# Changes to a minibinder against a RimI-like acetylase

The target is a ribosomal protein S18 acetylase RimI-like enzyme.

Target sequence: MTEVPLPLTVRDLTADDLPVCGWAGSGVPRGLDRAARGEADYLVVCGPSGLPLATGGVDWTKHPDAGELYQLHVHELVRSAGVGTVLIAALEQRIRDRGRDRAELGVDVQEPRPQRLYERLGYTAYGSEQVGWDQLQPDGSHRPYTTTATLLRKPLR

Starting minibinder sequence: MRKITRQDLEKFKENLKEEAKKNEDPEIFLESAEVLEFFYENGKITFEELVKRYKKIIKEYRKKQ

Here is the predicted structure of the unmutated complex.
């Protein structure tokens, strides 16, 4: 069966992307820095004109035999249309290229919507952990947020 | 309730292009519409989903105006 070409390209995030990735949040500039230090790969999925429509990283530092997918964002206008699948497949390929045999990720139990997608893509829940971060408030201050993350993993070949 | 036709879809697309010409920040909306149309043409989403998405794109674009 011949694959149908997609109008999407996937590449490493660059500094030139930052002005057009504000919709993906403040983690993108940090992802660029982490990629420069070799701690992560950070990718963009671009439409036909080269405009980023999805962003996401794989963290190399938490599991020596895996990559942890993190900061996965698809622009609201193209969510649930297959763009996220393209991003995840590209990140999984980066894990394989690095010689690791497993992908990892966590899903906030309070925001569980993506879990069905991950399960369709071959991820299996295997545990949970307490996680937390400071959430930016409307007044510019930060407030501690804690939650439980469901841990999912997928063997890669 | 009236069925959405291909002619209706073309009108939604034309309207989005015309509104985009009047704006300083049209690119993400036009790009999104093109990607979704491609997914429809290649069987990744249904016609009904494409129509729903075009309506959402136009709605979100108008909110930013």
């Amino acid at each position: 069966m011949t694959e149908v070409p997609l109008p999407l390209t996937v590449r490493d995030l660059t500094a030139d992307d930052l002005p057009v990735c504000g919709w993906a949040g403040s983690g993108v500039p940090r992802g660029l820095d982490r990629a420069a230090r070799g701690e992560a790969d950070y990718l963009v999925v671009c439409g036909p004109s080269g405009l980023p429509l999805a962003t996401g990283g794989v963290d190399w530092t938490k599991h020596p035999d895996a990559g942890e997918l993190y900061q996965l964002h698809v622009h609201e206008l193209v969510r649930s249309a297959g763009v996220g699948t393209v991003l995840i497949a590209a990140l999984e390929q980066r894990i394989r290229d690095r010689g690791r045999d497993r992908a990892e990720l966590g899903v906030d139990v309070q925001e569980p919507r993506p879990q069905r997608l991950y399960e369709r893509l071959g991820y299996t829940a295997y545990g949970s952990e307490q996680v937390g971060w400071d959430q930016l408030q409307p007044d510019g201050s930060h407030r501690p947020y804690t939650t439980t993350a469901t841990l999912l993993r997928k063997p890669l070949r | 309730m009236r069925k959405i036709t291909r002619q209706d879809l073309e009108k939604f697309k034309e309207n989005l292009k015309e509104e985009a010409k009047k704006n300083e920040d049209p690119e993400i909306f036009l790009e999104s519409a093109e990607v979704l149309e491609f997914f429809y043409e290649n069987g990744k989403i249904t016609f009904e989903e494409l129509v729903k998405r075009y309506k959402k794109i136009i709605k979100e674009y108008r909110k930013k105006q």

All structures here are computed, and the effects on binding are predictions that no experiment has tested.

## I45M and E60F

Predicted consequence of I45M with E60F: essentially unchanged binding. Binder Ile45, in a loop, becomes a flexible methionine, and Glu60 in helix 3 trades its charge for an aromatic ring. Neither the start nor the variant can be placed reliably on the target, so there are no contacts to compare. The starting design stays.

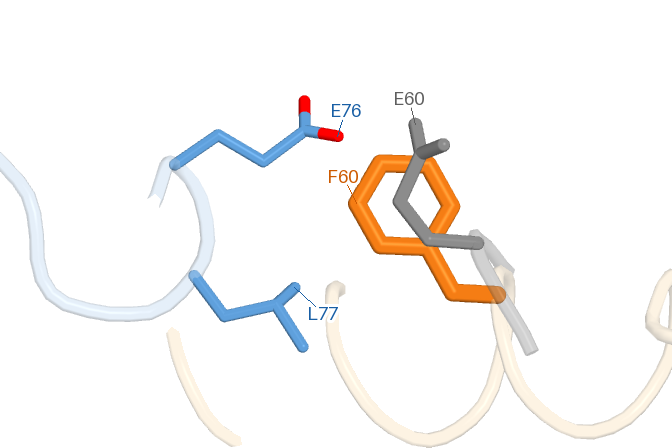
E60F near target Glu76 and Leu77, with the old side chain in gray, the new one in orange and target residues in blue. In every panel, a dashed line is a polar contact in that particular model; the discussion ignores those that don't recur across predictions.

## V35I and F38K

Compared with the starting design, the V35I and F38K variant is predicted to bind far better. Helix 2 now has a defined place on the target: binder Ile35 rests against target Pro7 and Leu8, and binder Lys38 against target Val4 and Pro7. The larger isoleucine and the lysine's hydrocarbon stem plausibly suit this nonpolar stretch, though their contributions cannot be separated here. Both changes carry forward.

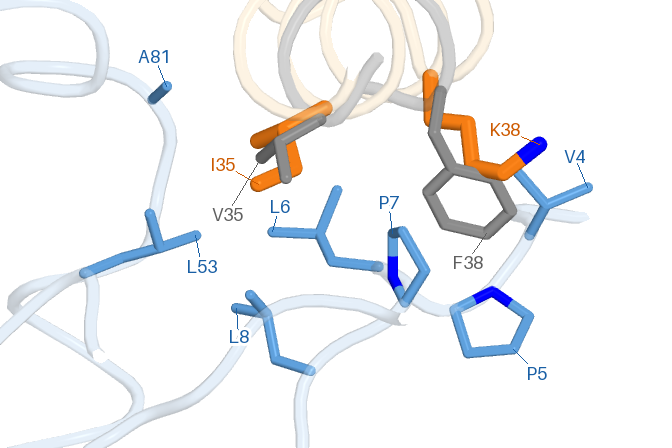
V35I and F38K with target Val4 through Leu8, Leu53 and Ala81.

## E31V and F39G

The E31V and F39G variant is expected to bind less tightly than the best design so far. Binder Glu31 lies along target Gly47, Pro48 and Ser49, hydrogen bonding to the serine's backbone and side chain. Valine touches target Pro48 and Leu53 but loses those bonds. Binder Phe39 covers target Ser80, Ala81 and Gly82, whereas glycine only grazes Ala81. Either loss could outweigh the contacts gained elsewhere, and both changes are dropped.

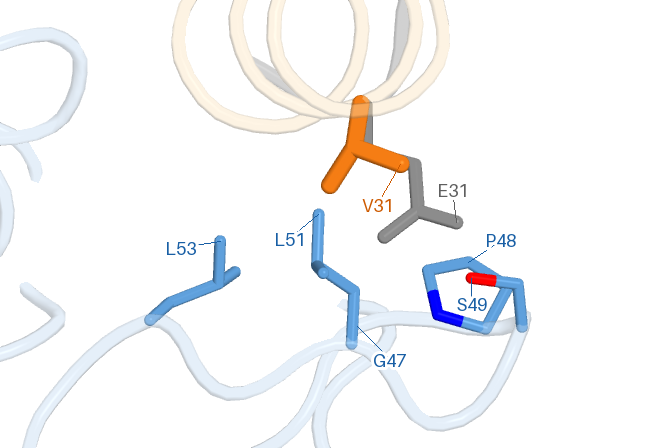
E31V beside target Gly47, Pro48, Ser49 and Leu53.

## E31D and R53K

The E31D and R53K changes are together neutral for predicted affinity. Binder Asp31, though shorter than glutamate, keeps the same contacts and the hydrogen bonds to target Ser49. In helix 3, binder Arg53 bonds to the backbone of target Leu77 and Arg79, while lysine reaches only Arg79. New contacts from helix 2 to target Pro48 and Ser49 may offset that loss. The pair is not kept.

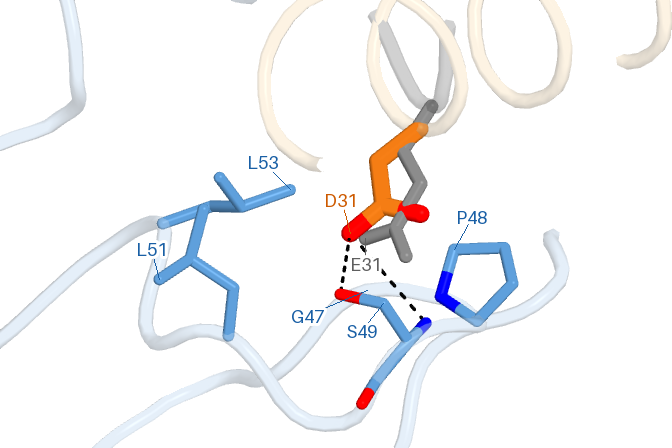
E31D with target Gly47, Pro48 and Ser49.

## E27L and K44Y

Modeled consequence of E27L with K44Y: greatly weakened binding. In the best design so far, binder Glu27 only brushes target Ser49 and Leu51, and binder Lys44 forms a salt bridge with target Glu3. Tyrosine cannot supply that positive charge, which may matter, but the variant has no dependable placement from which to identify the cause. It is set aside.

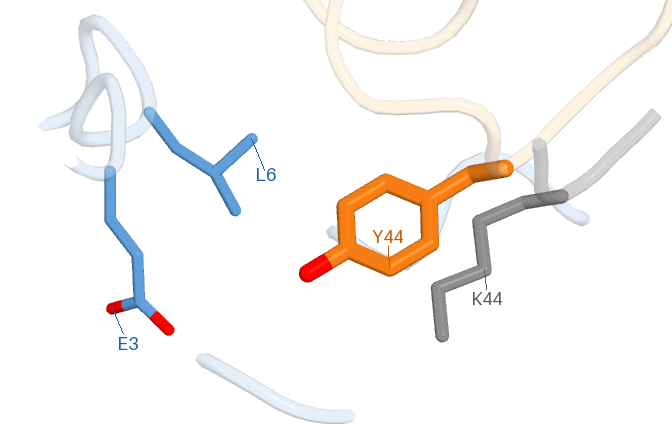
K44Y near target Glu3 and Leu6.

## E27W and F29I

Against the best design so far, the E27W and F29I variant has far worse predicted binding. A bulky tryptophan replaces the lightly engaged binder Glu27, and binder Phe29 gives up the ring that leans on target Leu77. The model no longer settles on a bound arrangement. Crowding at one position or lost packing at the other could be responsible, and neither change is kept.

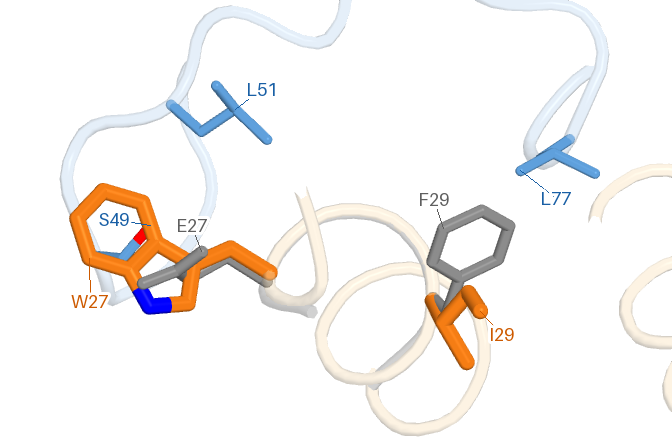
E27W and F29I with target Ser49, Leu51 and Leu77.

## E34I and K38Y

The E34I and K38Y variant is expected to bind far less tightly. Beforehand, binder Glu34 and Lys38 both touch target Pro7, and the lysine also reaches target Val4. Afterward, the binder's position is uncertain. These opposite charges sit about a turn apart and might steady helix 2, so more hydrophobic replacements need not help, even beside nonpolar target residues. Both changes are discarded.

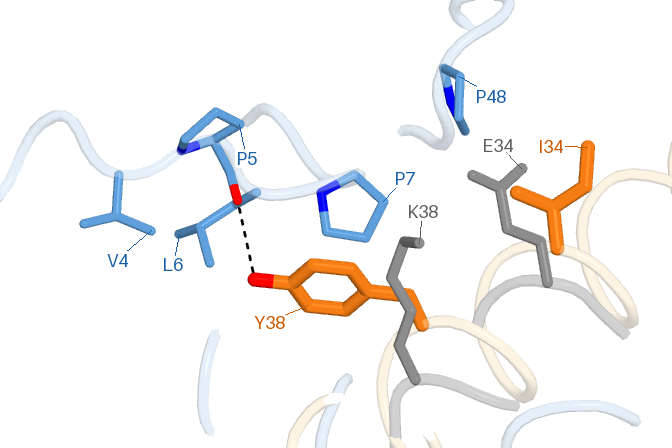
E34I and K38Y beside target Val4 through Pro7 and Pro48.

## E31D and I45L

Together, E31D and I45L enhance predicted affinity. Binder Asp31 retains the hydrogen bonds to target Ser49, while binder Glu27, Ile28 and Glu34 gain contact with target Ser49, Leu53 and Pro48, respectively. The shorter acid may draw helix 2 closer. Binder residue 45 has no lasting target contact in either form, but E31D brings no net gain alongside R53K, so an indirect contribution from Leu45 remains possible. Both changes carry forward.

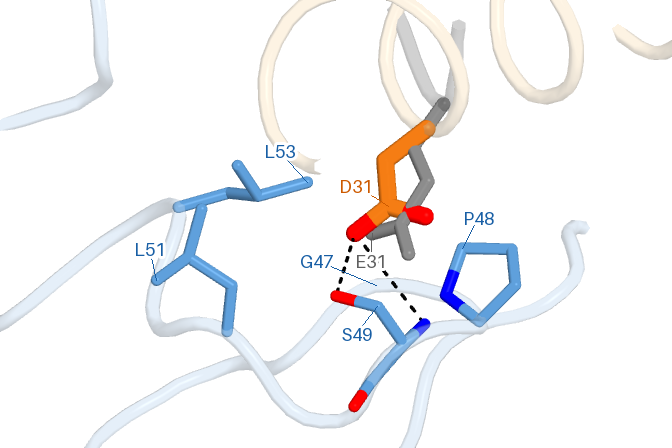
E31D among target Gly47, Pro48, Ser49, Leu51 and Leu53.

## I28Y and F39S

Computed consequence of I28Y with F39S: much weaker binding. Binder Tyr28 keeps the isoleucine's contacts with target Leu51, Leu53 and His75, and adds hydrogen bonds to target Trp23 and the backbone of Val20 and Pro52. Binder Ser39 bonds to the backbone of target Ala81 but loses the phenylalanine's reach to Leu6, Ser80 and Gly82. The new bonds may not repay the lost nonpolar coverage, or the tyrosine may fit poorly. The pair is dropped.

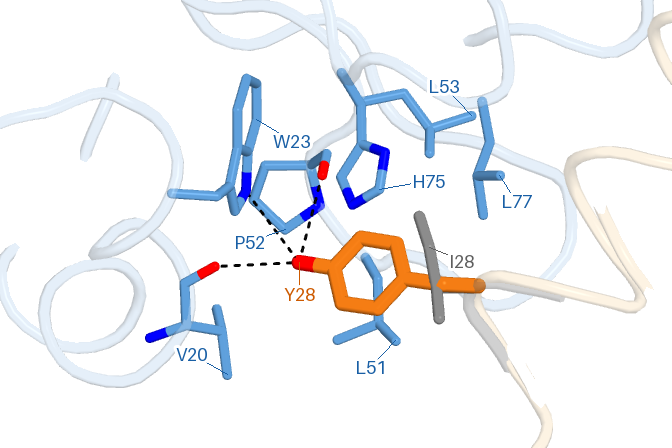
I28Y with target Val20, Trp23, Leu51, Pro52, Leu53 and His75.

## I35D

Set against the best design so far, the I35D variant is predicted to bind far worse. Binder Ile35 nestles among target Pro7, Leu8 and Val78, and with aspartate no reliable complex emerges. The likely reason is the cost of taking a carboxylate out of water and placing it among nonpolar side chains. Ile35 stays.

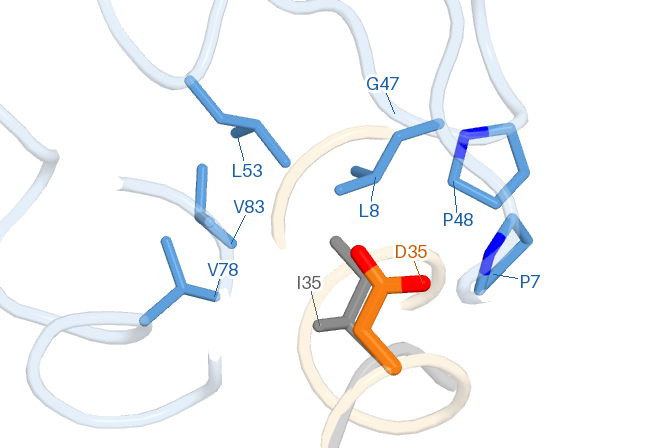
I35D, laid onto the earlier design's pose, near target Pro7, Leu8 and Val78.

## D31Y

Taken alone, D31Y is expected to make binding far less tight. Like aspartate, binder Tyr31 hydrogen bonds to target Ser49, and it also reaches target Leu6 and Leu53. However, the binder shifts, forming some new contacts while its Ile28 pulls away from target Leu51 and Leu53. The ring seems too large to let helix 2 sit as before. Asp31 is retained.

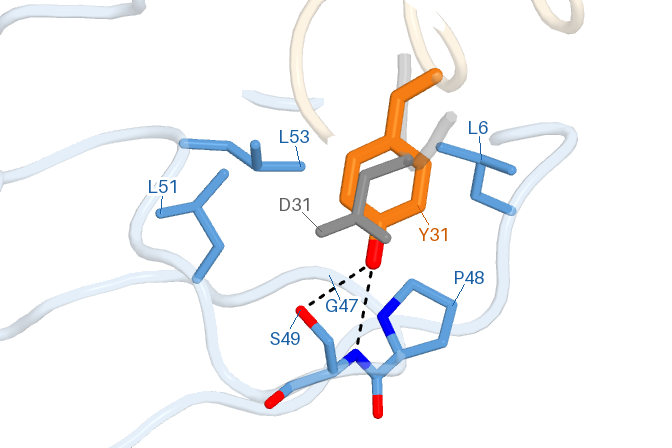
D31Y with target Leu6, Pro48, Ser49, Leu51 and Leu53.

## N42K and K44Y

The N42K and K44Y changes leave modeled affinity about the same. Binder Tyr44 loses the salt bridge to target Glu3, but binder Lys42 forms one instead and preserves the asparagine's hydrogen bond to the backbone of target Val4. This suggests that the positive partner for Glu3 can come from either position. The best design so far is unchanged.

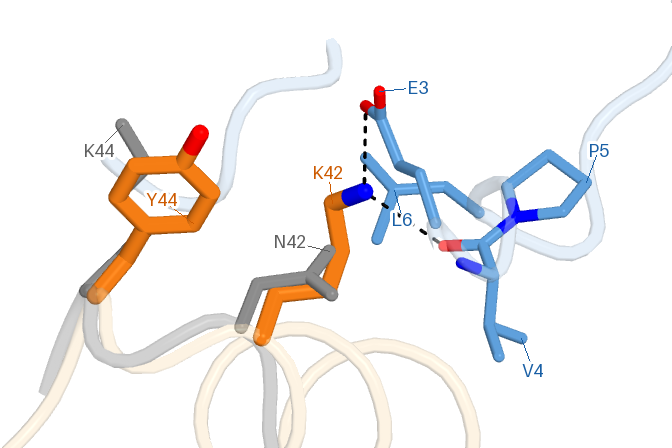
N42K and K44Y beside target Glu3 through Leu6.

## E27L

Predicted consequence of E27L alone: strengthened binding. Binder Leu27 touches target Ser49 as the glutamate does, while binder Glu34 loses target Pro7 and binder Phe39 loses target Gly82. These contacts do not explain the gain. The result casts suspicion on K44Y in the earlier pairing with E27L, although that variant also lacks Asp31 and Leu45. Leu27 carries forward.

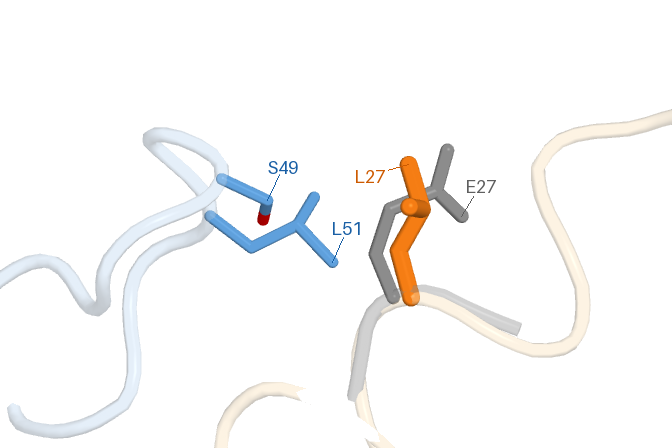
E27L near target Ser49 and Leu51.

## I35K and F39L

Relative to the best design so far, the I35K and F39L variant has far worse computed binding. Its placement on the target is unresolved. Lysine puts a charge where binder Ile35 meets target Pro7, Leu8 and Val78, and leucine removes the binder ring lying over target Ser80 and Ala81. Together with I35D, this suggests that neither charge suits position 35, though F39L may share the blame. Neither change is kept.

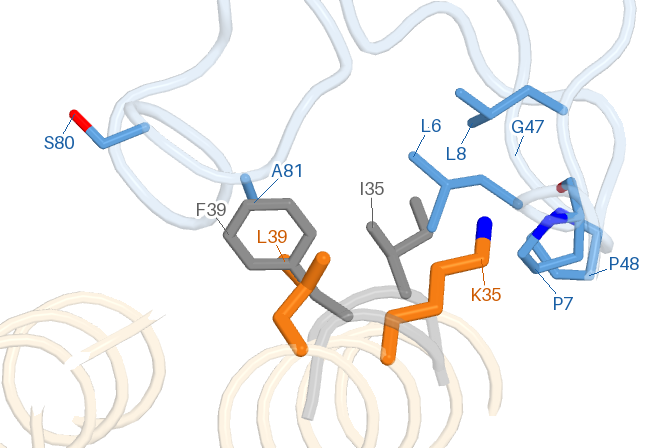
I35K and F39L, laid onto the earlier design's pose, with target Pro7, Leu8, Ser80 and Ala81.

## S32I and K56R

The S32I and K56R variant is expected to bind about as tightly as the best design so far. Binder Ser32 touches only target Leu77, and isoleucine extends this to Leu53, His75 and Val78. Binder Arg56 exchanges the lysine's salt bridge with target Glu76 for a bond to its backbone and contact with Leu77. Binder Asn42 also lets go of target Glu3 and Val4. Gains and losses may cancel, and the pair is not adopted.

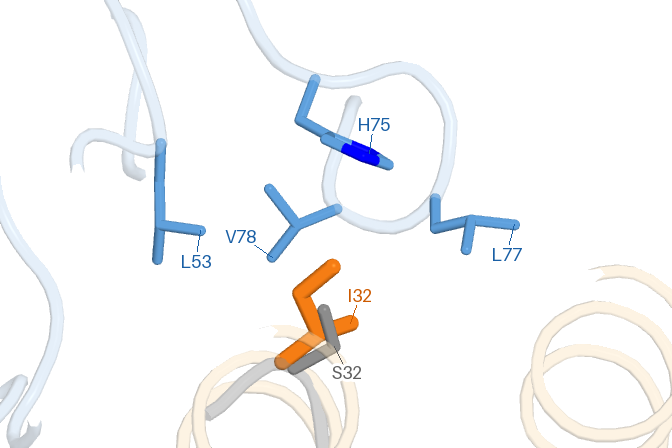
S32I among target Leu53, His75, Leu77 and Val78.

## I35V

The I35V change reduces predicted affinity. Returning binder position 35 to valine removes just a methylene group, yet contact with target Pro7 and Val78 disappears, leaving Leu8. Nearby contacts rearrange, and binder Arg53 loses its bond to the backbone of target Leu77. Isoleucine appears to span this patch better, which supports a role for V35I in the earlier gain with F38K. Ile35 stays.

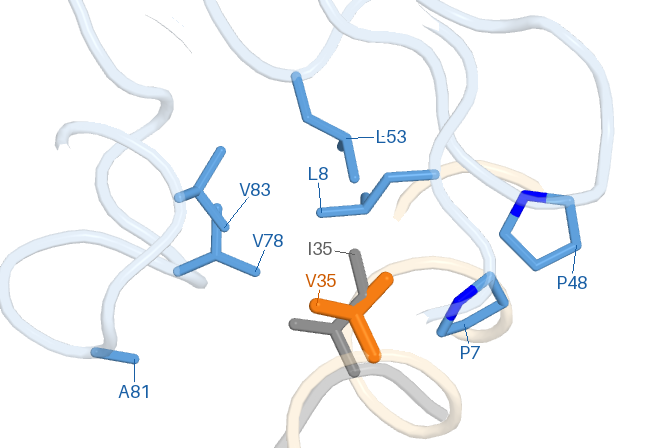
I35V with target Pro7, Leu8, Val78 and Val83.

## I28S and F39P

Modeled consequence of I28S with F39P: sharply weakened binding. Serine removes the nonpolar bulk that binder Ile28 sets against target Leu51, Leu53 and His75. Proline takes away the binder's aromatic ring over target Ser80 and Ala81 and may also distort helix 2. With no trustworthy bound structure, these explanations cannot be told apart. Both changes are dropped.

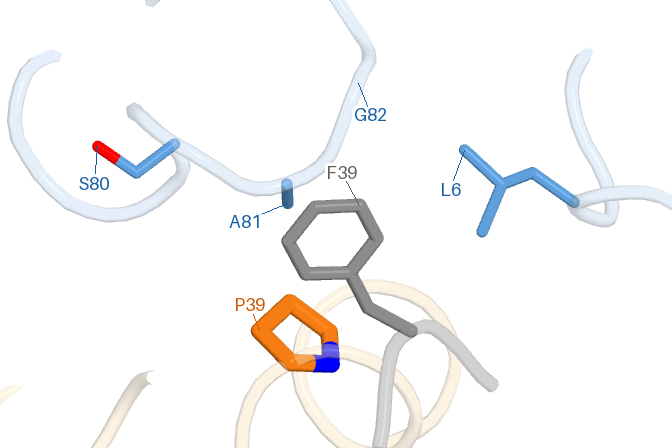
F39P beside target Leu6, Ser80, Ala81 and Gly82.

## S32A and N42S

Compared with the best design so far, the S32A and N42S variant has roughly equivalent predicted binding. Binder Ala32 touches target Leu77 as serine does, so the hydroxyl seems dispensable. Binder Ser42 rests against target Val4 but lacks the asparagine's bond to that residue's backbone and its contact with target Glu3, apparently at little cost. Neither change carries forward.

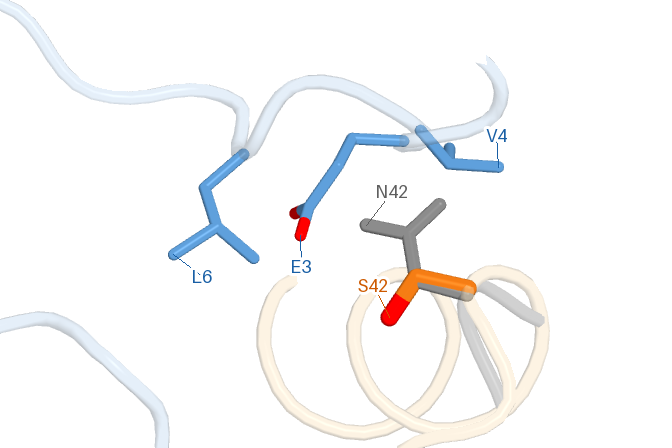
N42S near target Glu3, Val4 and Leu6.

## The resulting design

The best design overall carries E27L, E31D, V35I, F38K and I45L. It is predicted to bind far better than the start, and its interface is modeled with confidence.

Final sequence: MRKITRQDLEKFKENLKEEAKKNEDPLIFLDSAEILEKFYENGKLTFEELVKRYKKIIKEYRKKQ

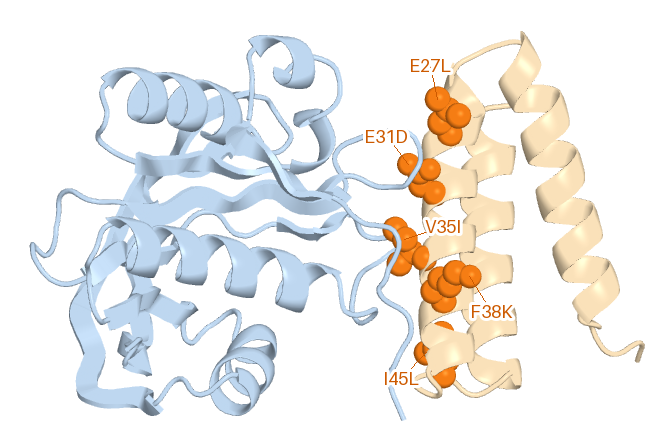
The whole final complex, with the target in pale blue, the binder in pale orange and side chains that differ from the start as orange spheres.

## What this target wants from a binder

The predictions favor a nonpolar face on binder helix 2. The clearest preference is isoleucine at 35, bridging target Pro7, Leu8 and Val78. Binder Ile28, against target Leu51, Leu53 and His75, and binder Phe39, over target Ser80 and Ala81, also look worth keeping, though the evidence comes only from paired changes. The same caution applies to binder Phe29, Glu34 and Lys38. Leucine is favored over glutamate at 27, for reasons the contacts leave open.

Among polar contacts, the predictions favor a compact acid at binder position 31 that bonds to target Ser49, and probably a lysine at 44 or 42 to meet target Glu3. From helix 3, binder Arg53 bonds to the backbone of target Leu77 and Arg79, and binder Lys56 pairs with target Glu76. Exchanging arginine and lysine at either site is tolerated in the pairs tried, and binder positions 32 and 42 also appear permissive.

The changes to avoid are a charge or a shorter side chain at binder position 35, a bulky ring at 31, and probably any loss of nonpolar bulk at 28 or 39. Added hydrogen bonds do not ensure better predicted binding when the packing of helix 2 is lost.